The starting design was a 72-residue minibinder that laid two helices against its target, a dual specificity phosphatase catalytic domain from unclassified Zobellviridae. Every structure described here, and every gain, loss or lack of change, was computed rather than measured.

Target sequence: MEHVTDLIYVGCEADIEEFQELHPDGMILHACKEPFHRQALGYTGRGAPKDHPEYLTARRGDALILNLIDGNDPKWIPAECFIKADAFIQEAMDNERHILIHCNQGMSRAPSILFYHLIKCDVDIFAGCDTFEDAREYFEENYYPAYDPANGVLGFVEGTFNANL

Starting binder: MTPLEIADVLERAQRRHRPAAEAAGLEGTPEAIGIDQRFQDTIARLYAIAHRQFKVRRAIRTGESVEEALRQ

Modelled complex:
């Protein structure tokens, strides 16, 4: 796992145990549908019923679980997943608690959520970046060098950056 | 410490200041607003420094003019 800022770690599914040992009171953001969202809702089919109140996100104590898959089309990325993830990160910051943002491989969904959060911060971290390409290069160099996003989450974050200009 | 590490420290301090001001009944006063604004301004300056450093490193890495990179 990568300690990317003061309280925020980003990593993969295998990093959960190490994170909990370092920070027993830490918060965990499961930025992946499998297996956590499936386990939380208890479904056995391909996906949860769309009318389930936790279809997109589920809160379990100090964990937030996203129904987020690493697809190639930004139009299929549920904005609610990113909005609620950002609110969960802000809750951790507001309470001085360490947080792990992870997905299955730690390369796409989890770092895209961090990137989204940084774009949304009160202080414009990317003010010196004129294009999304500049912001992505800056993010990779200064926060998460292992960033290798699928087109879905990448396009969603790009749309967020462009709207914030 | 790097500019981003210093910004992290200041962001933590700003987060502590906000609920402390609220708990003391000072939220919205000129003094509390002024302190929060000083945090915000200083943090923004540190991010600007980090961006200039990034532009310099990129220019060196790519063989581009450092002077031209900093003009933007």
């Amino acid at each position: 796992m990568e300690h990317v800022t003061d309280l925020i770690y980003v990593g993969c599914e295998a990093d959960i145990e190490e994170f909990q040992e370092l920070h027993p009171d830490g918060m965990i953001l499961h930025a992946c549908k499998e297996p956590f969202h499936r386990q939380a809702l208890g479904y056995t089919g391909r996906g949860a019923p769309k009318d389930h109140p936790e279809y997109l996100t589920a809160r379990r104590g100090d964990a937030l679980i996203l129904n987020l898959i690493d697809g190639n089309d930004p139009k299929w990325i549920p904005a609610e997943c990113f909005i609620k993830a950002d609110a969960f990160i802000q809750e951790a910051m507001d309470n001085e608690r360490h947080i792990l943002i992870h997905c299955n491989q730690g390369m796409s969904r989890a770092p895209s959520i961090l990137f989204y959060h940084l774009i949304k911060c009160d202080v414009d971290i990317f003010a010196g970046c004129d294009t999304f390409e500049d912001a992505r290069e800056y993010f990779e160099e200064n926060y998460y060098p292992a960033y290798d996003p699928a087109n879905g989450v990448l396009g969603f974050v790009e749309g967020t950056f462009n709207a914030n200009l | 410490m790097t500019p981003l590490e210093i910004a992290d420290v200041l962001e933590r301090a700003q987060r502590r200041h906000r609920p402390a001001a609220e708990a003391a009944g000072l939220e919205g006063t000129p003094e509390a607003i002024g302190i929060d604004q000083r945090f915000q301004d200083t943090i923004a300056r540190l991010y600007a420094i980090a961006h200039r450093q990034f532009k310099v490193r990129r220019a060196i890495r790519t063989g581009e003019s450092v002077e031209e990179a900093l003009r933007q």

On the binder's first helix, Arg12, Arg15 and Arg16 reached the target's acidic Asp6 and Glu96. The second helix set Ile43 and Tyr47 against a hydrophobic loop patch formed by target Val123 and Ile125, and His51 and Phe54 against target Tyr138. Further along, binder Arg57, Arg58 and Arg61 met an acidic helix bearing Asp134, Glu137 and Glu141. Each mutant was made from, and compared with, the best design up to that point, called the parent sequence.

## Mutant 1: Leu4 and Arg57

Leu4 to Ser was paired with Arg57 to Tyr. The leucine had rested against target Asn142, while the arginine hydrogen-bonded to that residue and formed a salt bridge with Glu141. The modelled interface deteriorated sharply, and the binder could no longer be placed reliably. Lost nonpolar contact, lost charge pairing or both may have been responsible.

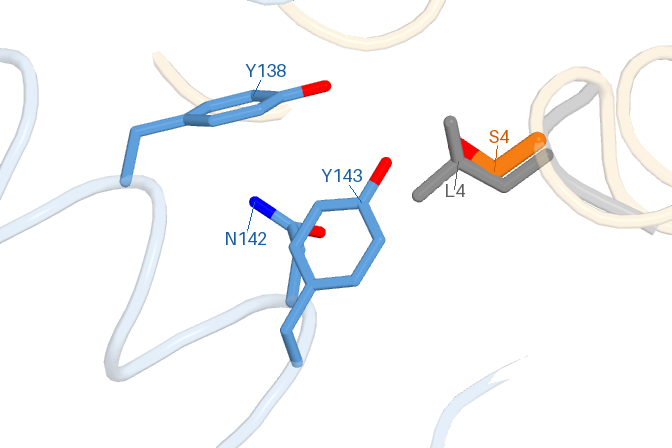
Leu4 to Ser, overlaid on the parent pose, with the old side chain gray, the new one orange and target Tyr138, Asn142 and Tyr143 blue. Only one of the repeated predictions is pictured each time, with dashes for its possible hydrogen bonds; the description keeps to bonds found in a majority of the models.

## Mutant 2: His51

His51 to Met replaced a ring that hydrogen-bonded to the backbone of target Ile125 and lay against Phe126, Gly128 and Tyr138. The swap was expected to hurt badly. No dependable binding arrangement emerged, which suggested that a flexible, nonpolar chain was a poor substitute for the compact polar ring.

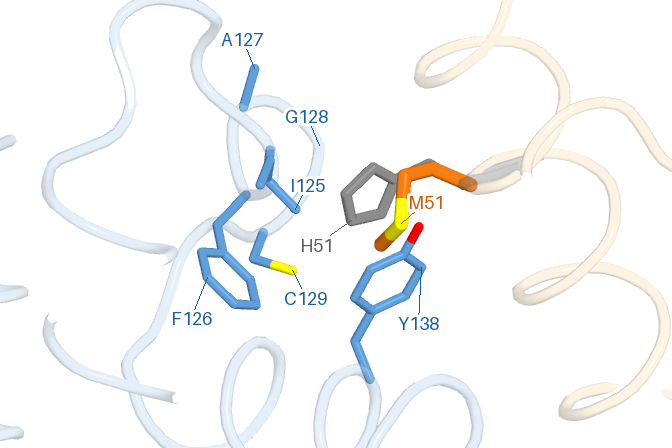
His51 to Met, overlaid on the parent pose near target Ile125, Phe126, Gly128 and Tyr138.

## Mutant 3: Leu4 and Lys55

Leu4 to Ile altered the contact with target Asn142, and Lys55 to Gln changed a residue that only grazed Gly128. The modelled interface held about level, and neither swap was kept. Ile4 touched target Tyr143 as well as Asn142, while Gln55 stayed peripheral, so the pair apparently disturbed little.

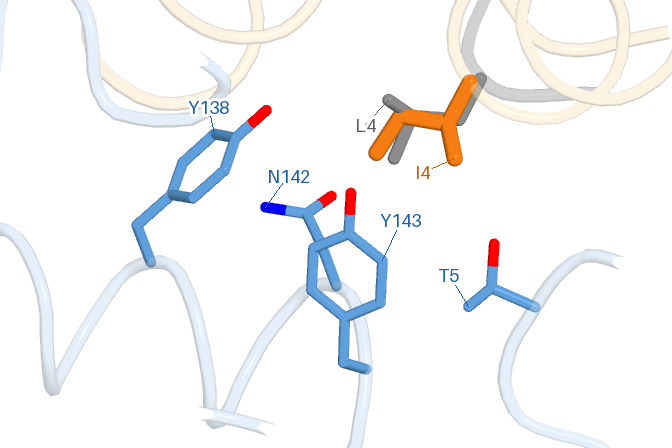
Leu4 to Ile beside target Thr5, Tyr138, Asn142 and Tyr143.

## Mutant 4: Arg12 and Ile43

Arg12 to Tyr replaced a salt-bridge partner of target Asp6, and Ile43 to Met replaced a side chain seated on Val123. A large deterioration of the modelled interface followed. Tyr12 merely brushed Asp6 and Met43 made no lasting contact, although binder Asp8 picked up target Thr5. Either loss could have explained the result.

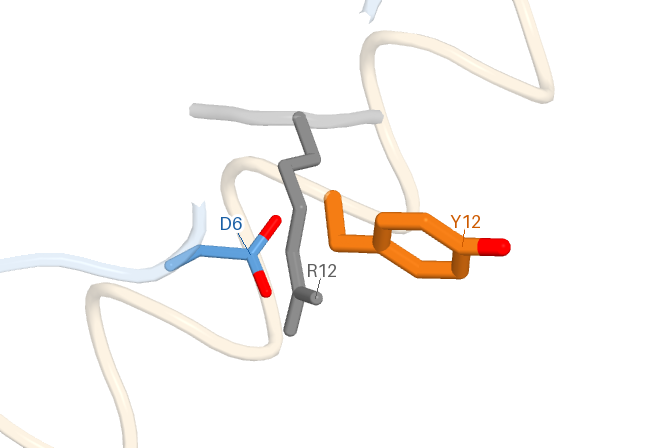
Arg12 to Tyr beside target Asp6.

## Mutant 5: Ala44

Ala44 to Met enlarged a residue that lay just within reach of target Val123. This was expected to hurt greatly, and the binder's position became uncertain. There was probably too little room beside the loop for a long side chain.

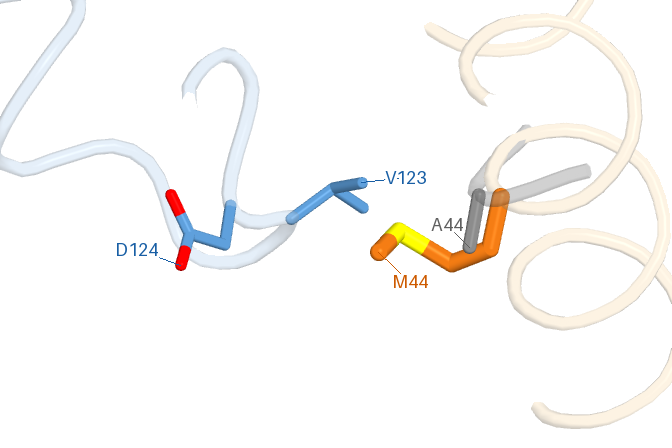
Ala44 to Met, overlaid on the parent pose near target Val123 and Asp124.

## Mutant 6: Leu4 and Ala50

Leu4 to Ile, next to target Asn142, came with Ala50 to Gly, where the alanine had lightly touched Tyr138. The modelled interface deteriorated markedly. Ile4 again added target Tyr143 and Gly50 stayed near Tyr138, but binder Gln40 left Val123 and Arg57 lost its hydrogen bond to Asn142. Glycine, which tends to destabilize helices, was the likelier cause given the tolerance of Ile4 in mutant 3, though it was not tested alone.

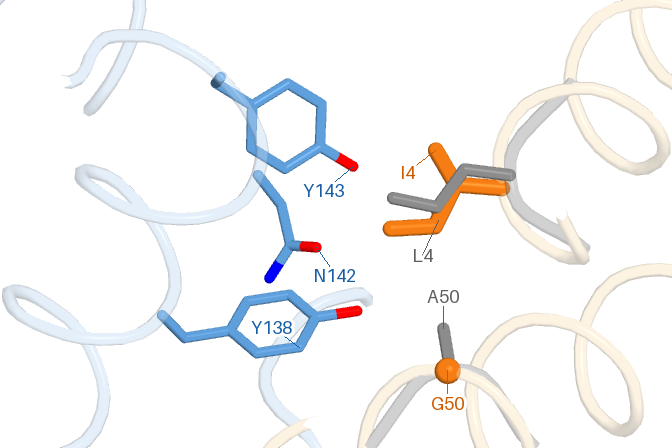
Leu4 to Ile and Ala50 to Gly with target Tyr138, Asn142 and Tyr143.

## Mutant 7: His51 and Phe54

His51 to Ala and Phe54 to Met changed both rings resting on target Tyr138. The histidine had also bonded to the Ile125 backbone, and the phenylalanine had touched Glu137 and Glu141. Together the swaps were expected to hurt severely. The complex became ill defined, plausibly because so much close-fitting surface was removed.

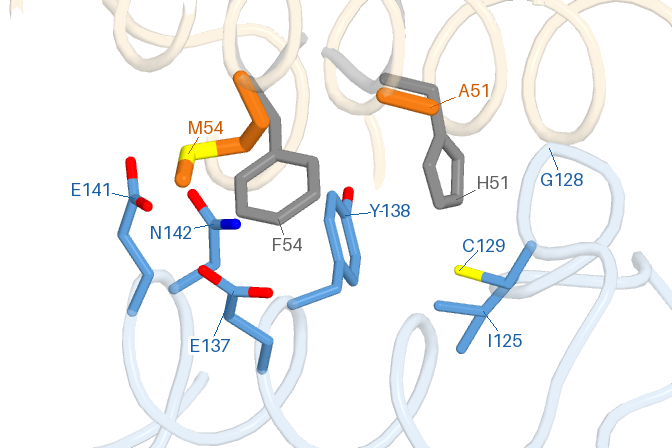
His51 to Ala and Phe54 to Met, overlaid on the parent pose near target Ile125, Gly128, Glu137, Tyr138 and Glu141.

## Mutant 8: Arg15 and Arg16

Arg15 to His accompanied Arg16 to Met. Arg15 had paired with target Asp6, leaned on Met93 and hydrogen-bonded to its backbone, while Arg16 paired with Glu96. The modelled interface deteriorated steeply, leaving no trustworthy placement. Removing two positive charges likely spoiled the match to this acidic patch.

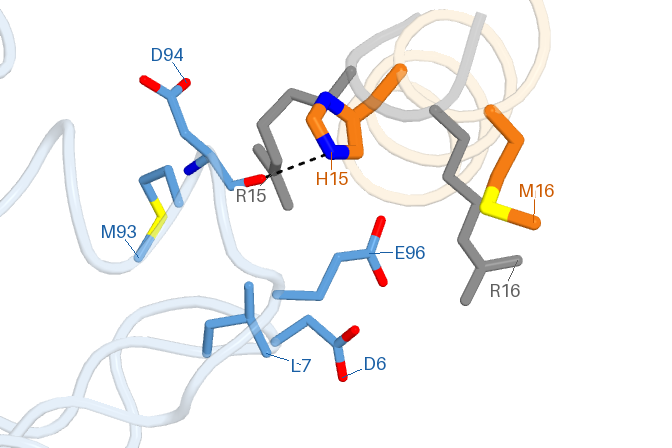
Arg15 to His and Arg16 to Met with target Asp6, Met93, Asp94 and Glu96.

## Mutant 9: Phe54

Phe54 to Ile exchanged the ring lying across target Glu137, Tyr138 and Glu141 for a branched chain. It was expected to hurt a great deal, and no clear binding mode remained. Hydrophobicity alone seemed insufficient, perhaps because isoleucine lacks the ring's reach and flat face.

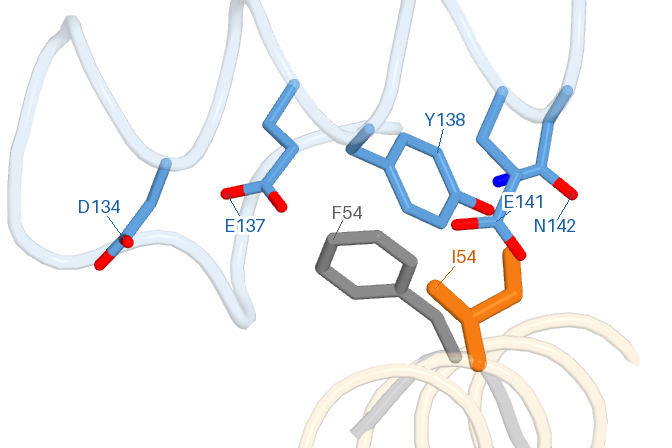
Phe54 to Ile, overlaid on the parent pose near target Glu137, Tyr138 and Glu141.

## Mutant 10: Phe54

Phe54 to Met offered the same three target residues an unbranched, flexible chain. Here too the modelled interface deteriorated heavily, and the binder's placement was unresolved. Together with the isoleucine result, this pointed to a preference for phenylalanine's shape.

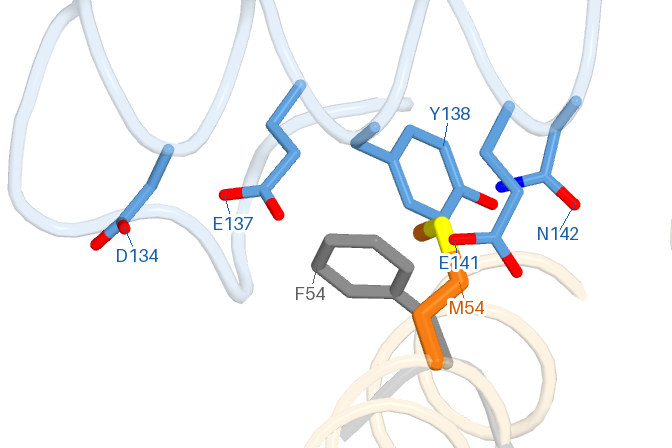
Phe54 to Met, overlaid on the parent pose near target Glu137, Tyr138 and Glu141.

## Mutant 11: Gln14 and Tyr47

Gln14 to Arg changed a residue with no persistent target contact, and Tyr47 to Leu changed one lying on target Val123 and Ile125. The modelled interface improved, and this mutant became the parent sequence. Arg14 formed a salt bridge with target Asp122, while Leu47 kept both hydrophobic partners. Binder Arg12 gained contact with target Leu7 and Arg16 settled against Glu96, though Gln40 left Val123. The added charge pair and an aliphatic side chain on an aliphatic patch were both plausible benefits, but neither was isolated.

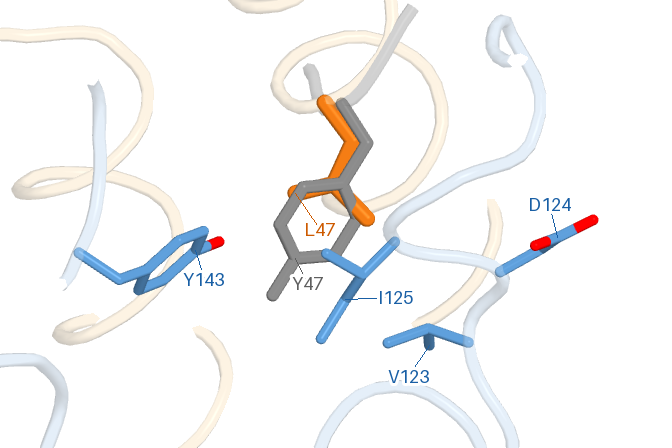
Tyr47 to Leu beside target Val123, Asp124, Ile125 and Tyr143.

## Mutant 12: His51 and Phe54

His51 to Met was combined with Phe54 to Trp. In the new parent sequence, the histidine touched target Gly128, Cys129 and Tyr138, and the phenylalanine still covered Glu137, Tyr138 and Glu141. The pair was expected to hurt badly and gave no reliable complex. Tryptophan may have been too bulky, but Met51 alone had already been damaging.

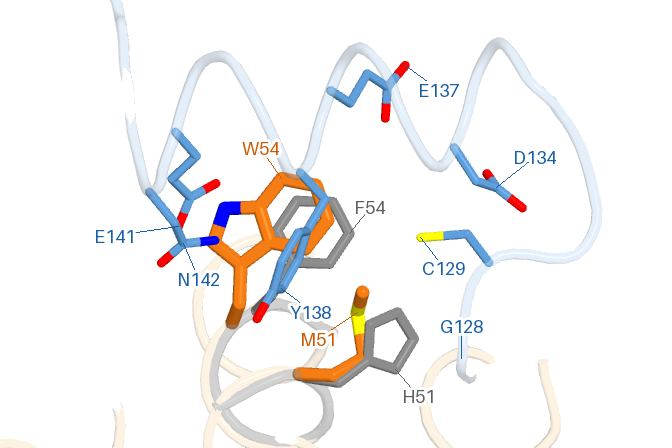
His51 to Met and Phe54 to Trp, overlaid on the parent pose near target Gly128, Cys129, Glu137, Tyr138 and Glu141.

## Mutant 13: His51

His51 to Met was next made alone, at the contact with target Gly128, Cys129 and Tyr138. The modelled interface deteriorated greatly, with the binder's position again in doubt. His51 had shown no hydrogen bond to the target in this parent sequence, so its ring shape probably mattered too.

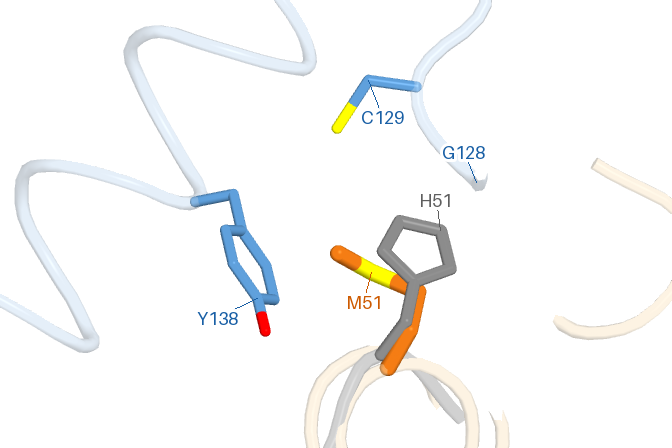
His51 to Met, overlaid on the parent pose near target Gly128, Cys129 and Tyr138.

## Mutant 14: Pro19

Pro19 to Ala changed a first-helix residue that had no regular contact with the target. The swap was expected to help and was carried into the parent sequence. Ala19 also stayed clear of the target, and binder Arg12 lost its close packing against target Asp6 while keeping the salt bridge. The contacts did not explain the gain. Alanine may have steadied the helix by supplying the backbone hydrogen-bond donor that proline lacks.

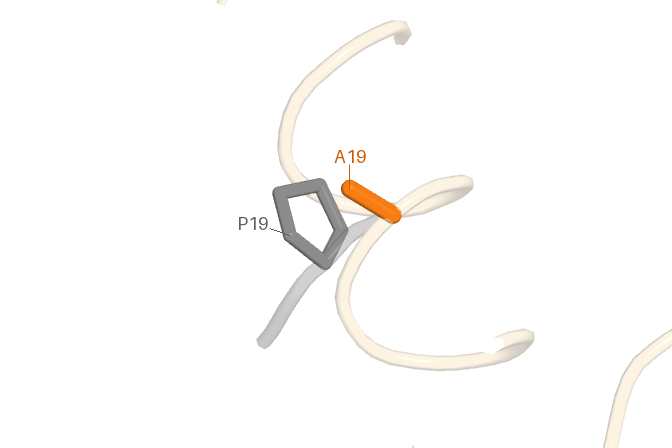
Pro19 to Ala, with no target residue near enough to draw.

## Mutant 15: His51

His51 to Met now replaced a ring that hydrogen-bonded to the backbone of target Gly128 and sat against Gly128, Cys129 and Tyr138. Once more the modelled interface deteriorated sharply. Met51 touched the same residues but made no hydrogen bond. Binder Asp8 also lost its bond to the target Asp6 backbone, although a like-charge approach between binder Glu11 and target Asp122 disappeared. Merely occupying the site appeared not to be enough.

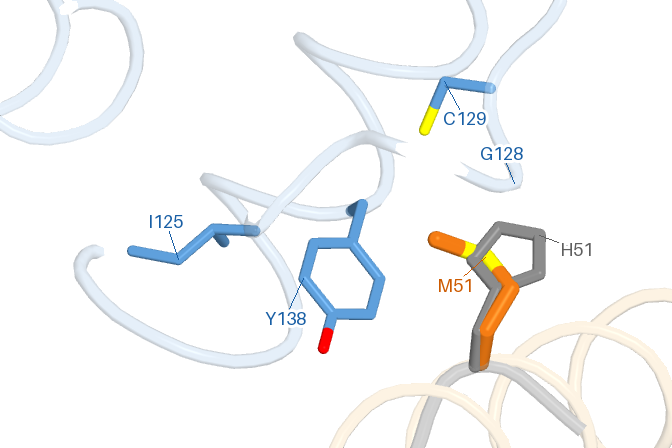
His51 to Met beside target Ile125, Gly128, Cys129 and Tyr138.

## Mutant 16: His51 and Phe54

His51 to Met and Phe54 to Trp were paired in the Ala19 background, where the histidine bonded to target Gly128 and the phenylalanine lay across Glu137, Tyr138 and Glu141. This combination was expected to hurt severely. No credible arrangement was found, so the larger ring evidently could not make up for the missing histidine.

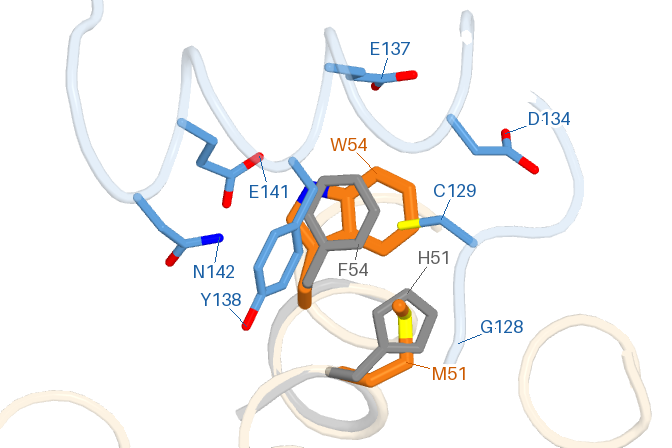
His51 to Met and Phe54 to Trp, overlaid on the parent pose near target Gly128, Cys129, Glu137, Tyr138 and Glu141.

## Mutant 17: Arg16

Arg16 to Val shortened a side chain that lay along target Glu96 and formed a salt bridge with it. The modelled interface deteriorated, though less drastically than in the other setbacks, and the swap was dropped. Val16 made no stable contact. Binder Arg12 lost target Asp6 and Leu7, Arg15 traded its bond to Gln90 for a salt bridge with Asp6, and Asp8 gained contacts with Thr5 and Asp6. Arg16 may therefore have helped to position its neighbours as well as supplying charge.

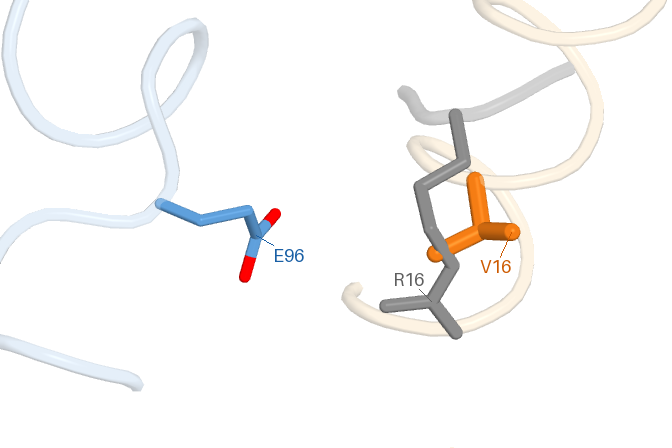
Arg16 to Val beside target Glu96.

## The resulting design

The best design was mutant 14, which carried Gln14 to Arg, Pro19 to Ala and Tyr47 to Leu. Its modelled interface was greatly improved over the start and was predicted with confidence.

Final binder: MTPLEIADVLERARRRHRAAAEAAGLEGTPEAIGIDQRFQDTIARLLAIAHRQFKVRRAIRTGESVEEALRQ

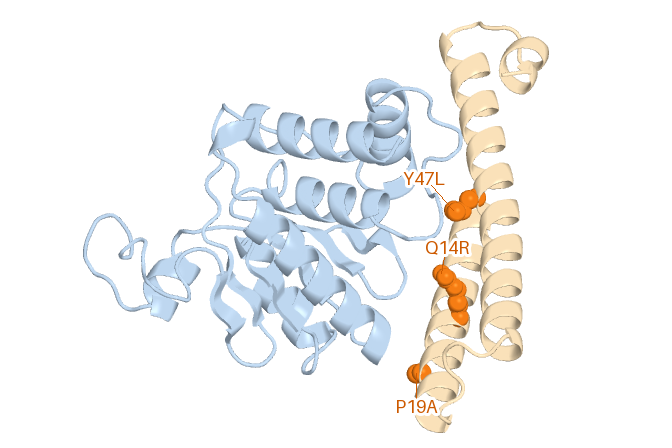
The final complex, with the target pale blue, the binder pale orange and the side chains that differ from the start as orange spheres.

## What the predictions favored

The predictions favored a closely fitted centre flanked by positive charge. Binder His51 met the target loop at Gly128 and Cys129, and shared Tyr138 with Phe54. Every replacement tried for either ring was expected to hurt greatly. Beside them, aliphatic Ile43 and Leu47 suited target Val123 and Ile125, while leucine or isoleucine appeared acceptable at binder position 4.

Arginines matched the acidic surroundings. On the binder's first helix, Arg12, Arg15 and Arg16 engaged target Asp6, Asp94 and Glu96, and Arg14 and Arg18 paired with Asp122. On the second, Arg57, Arg58 and Arg61 engaged target Asp134, Glu137 and Glu141. Only Arg16 was tested alone, so the case for the others rested on contacts and paired swaps.

The models argued against removing those charges, reshaping the rings at binder positions 51 and 54, or adding bulk at 44. They also appeared to favor well-formed helices, with alanine preferred to proline at 19 and probably to glycine at 50.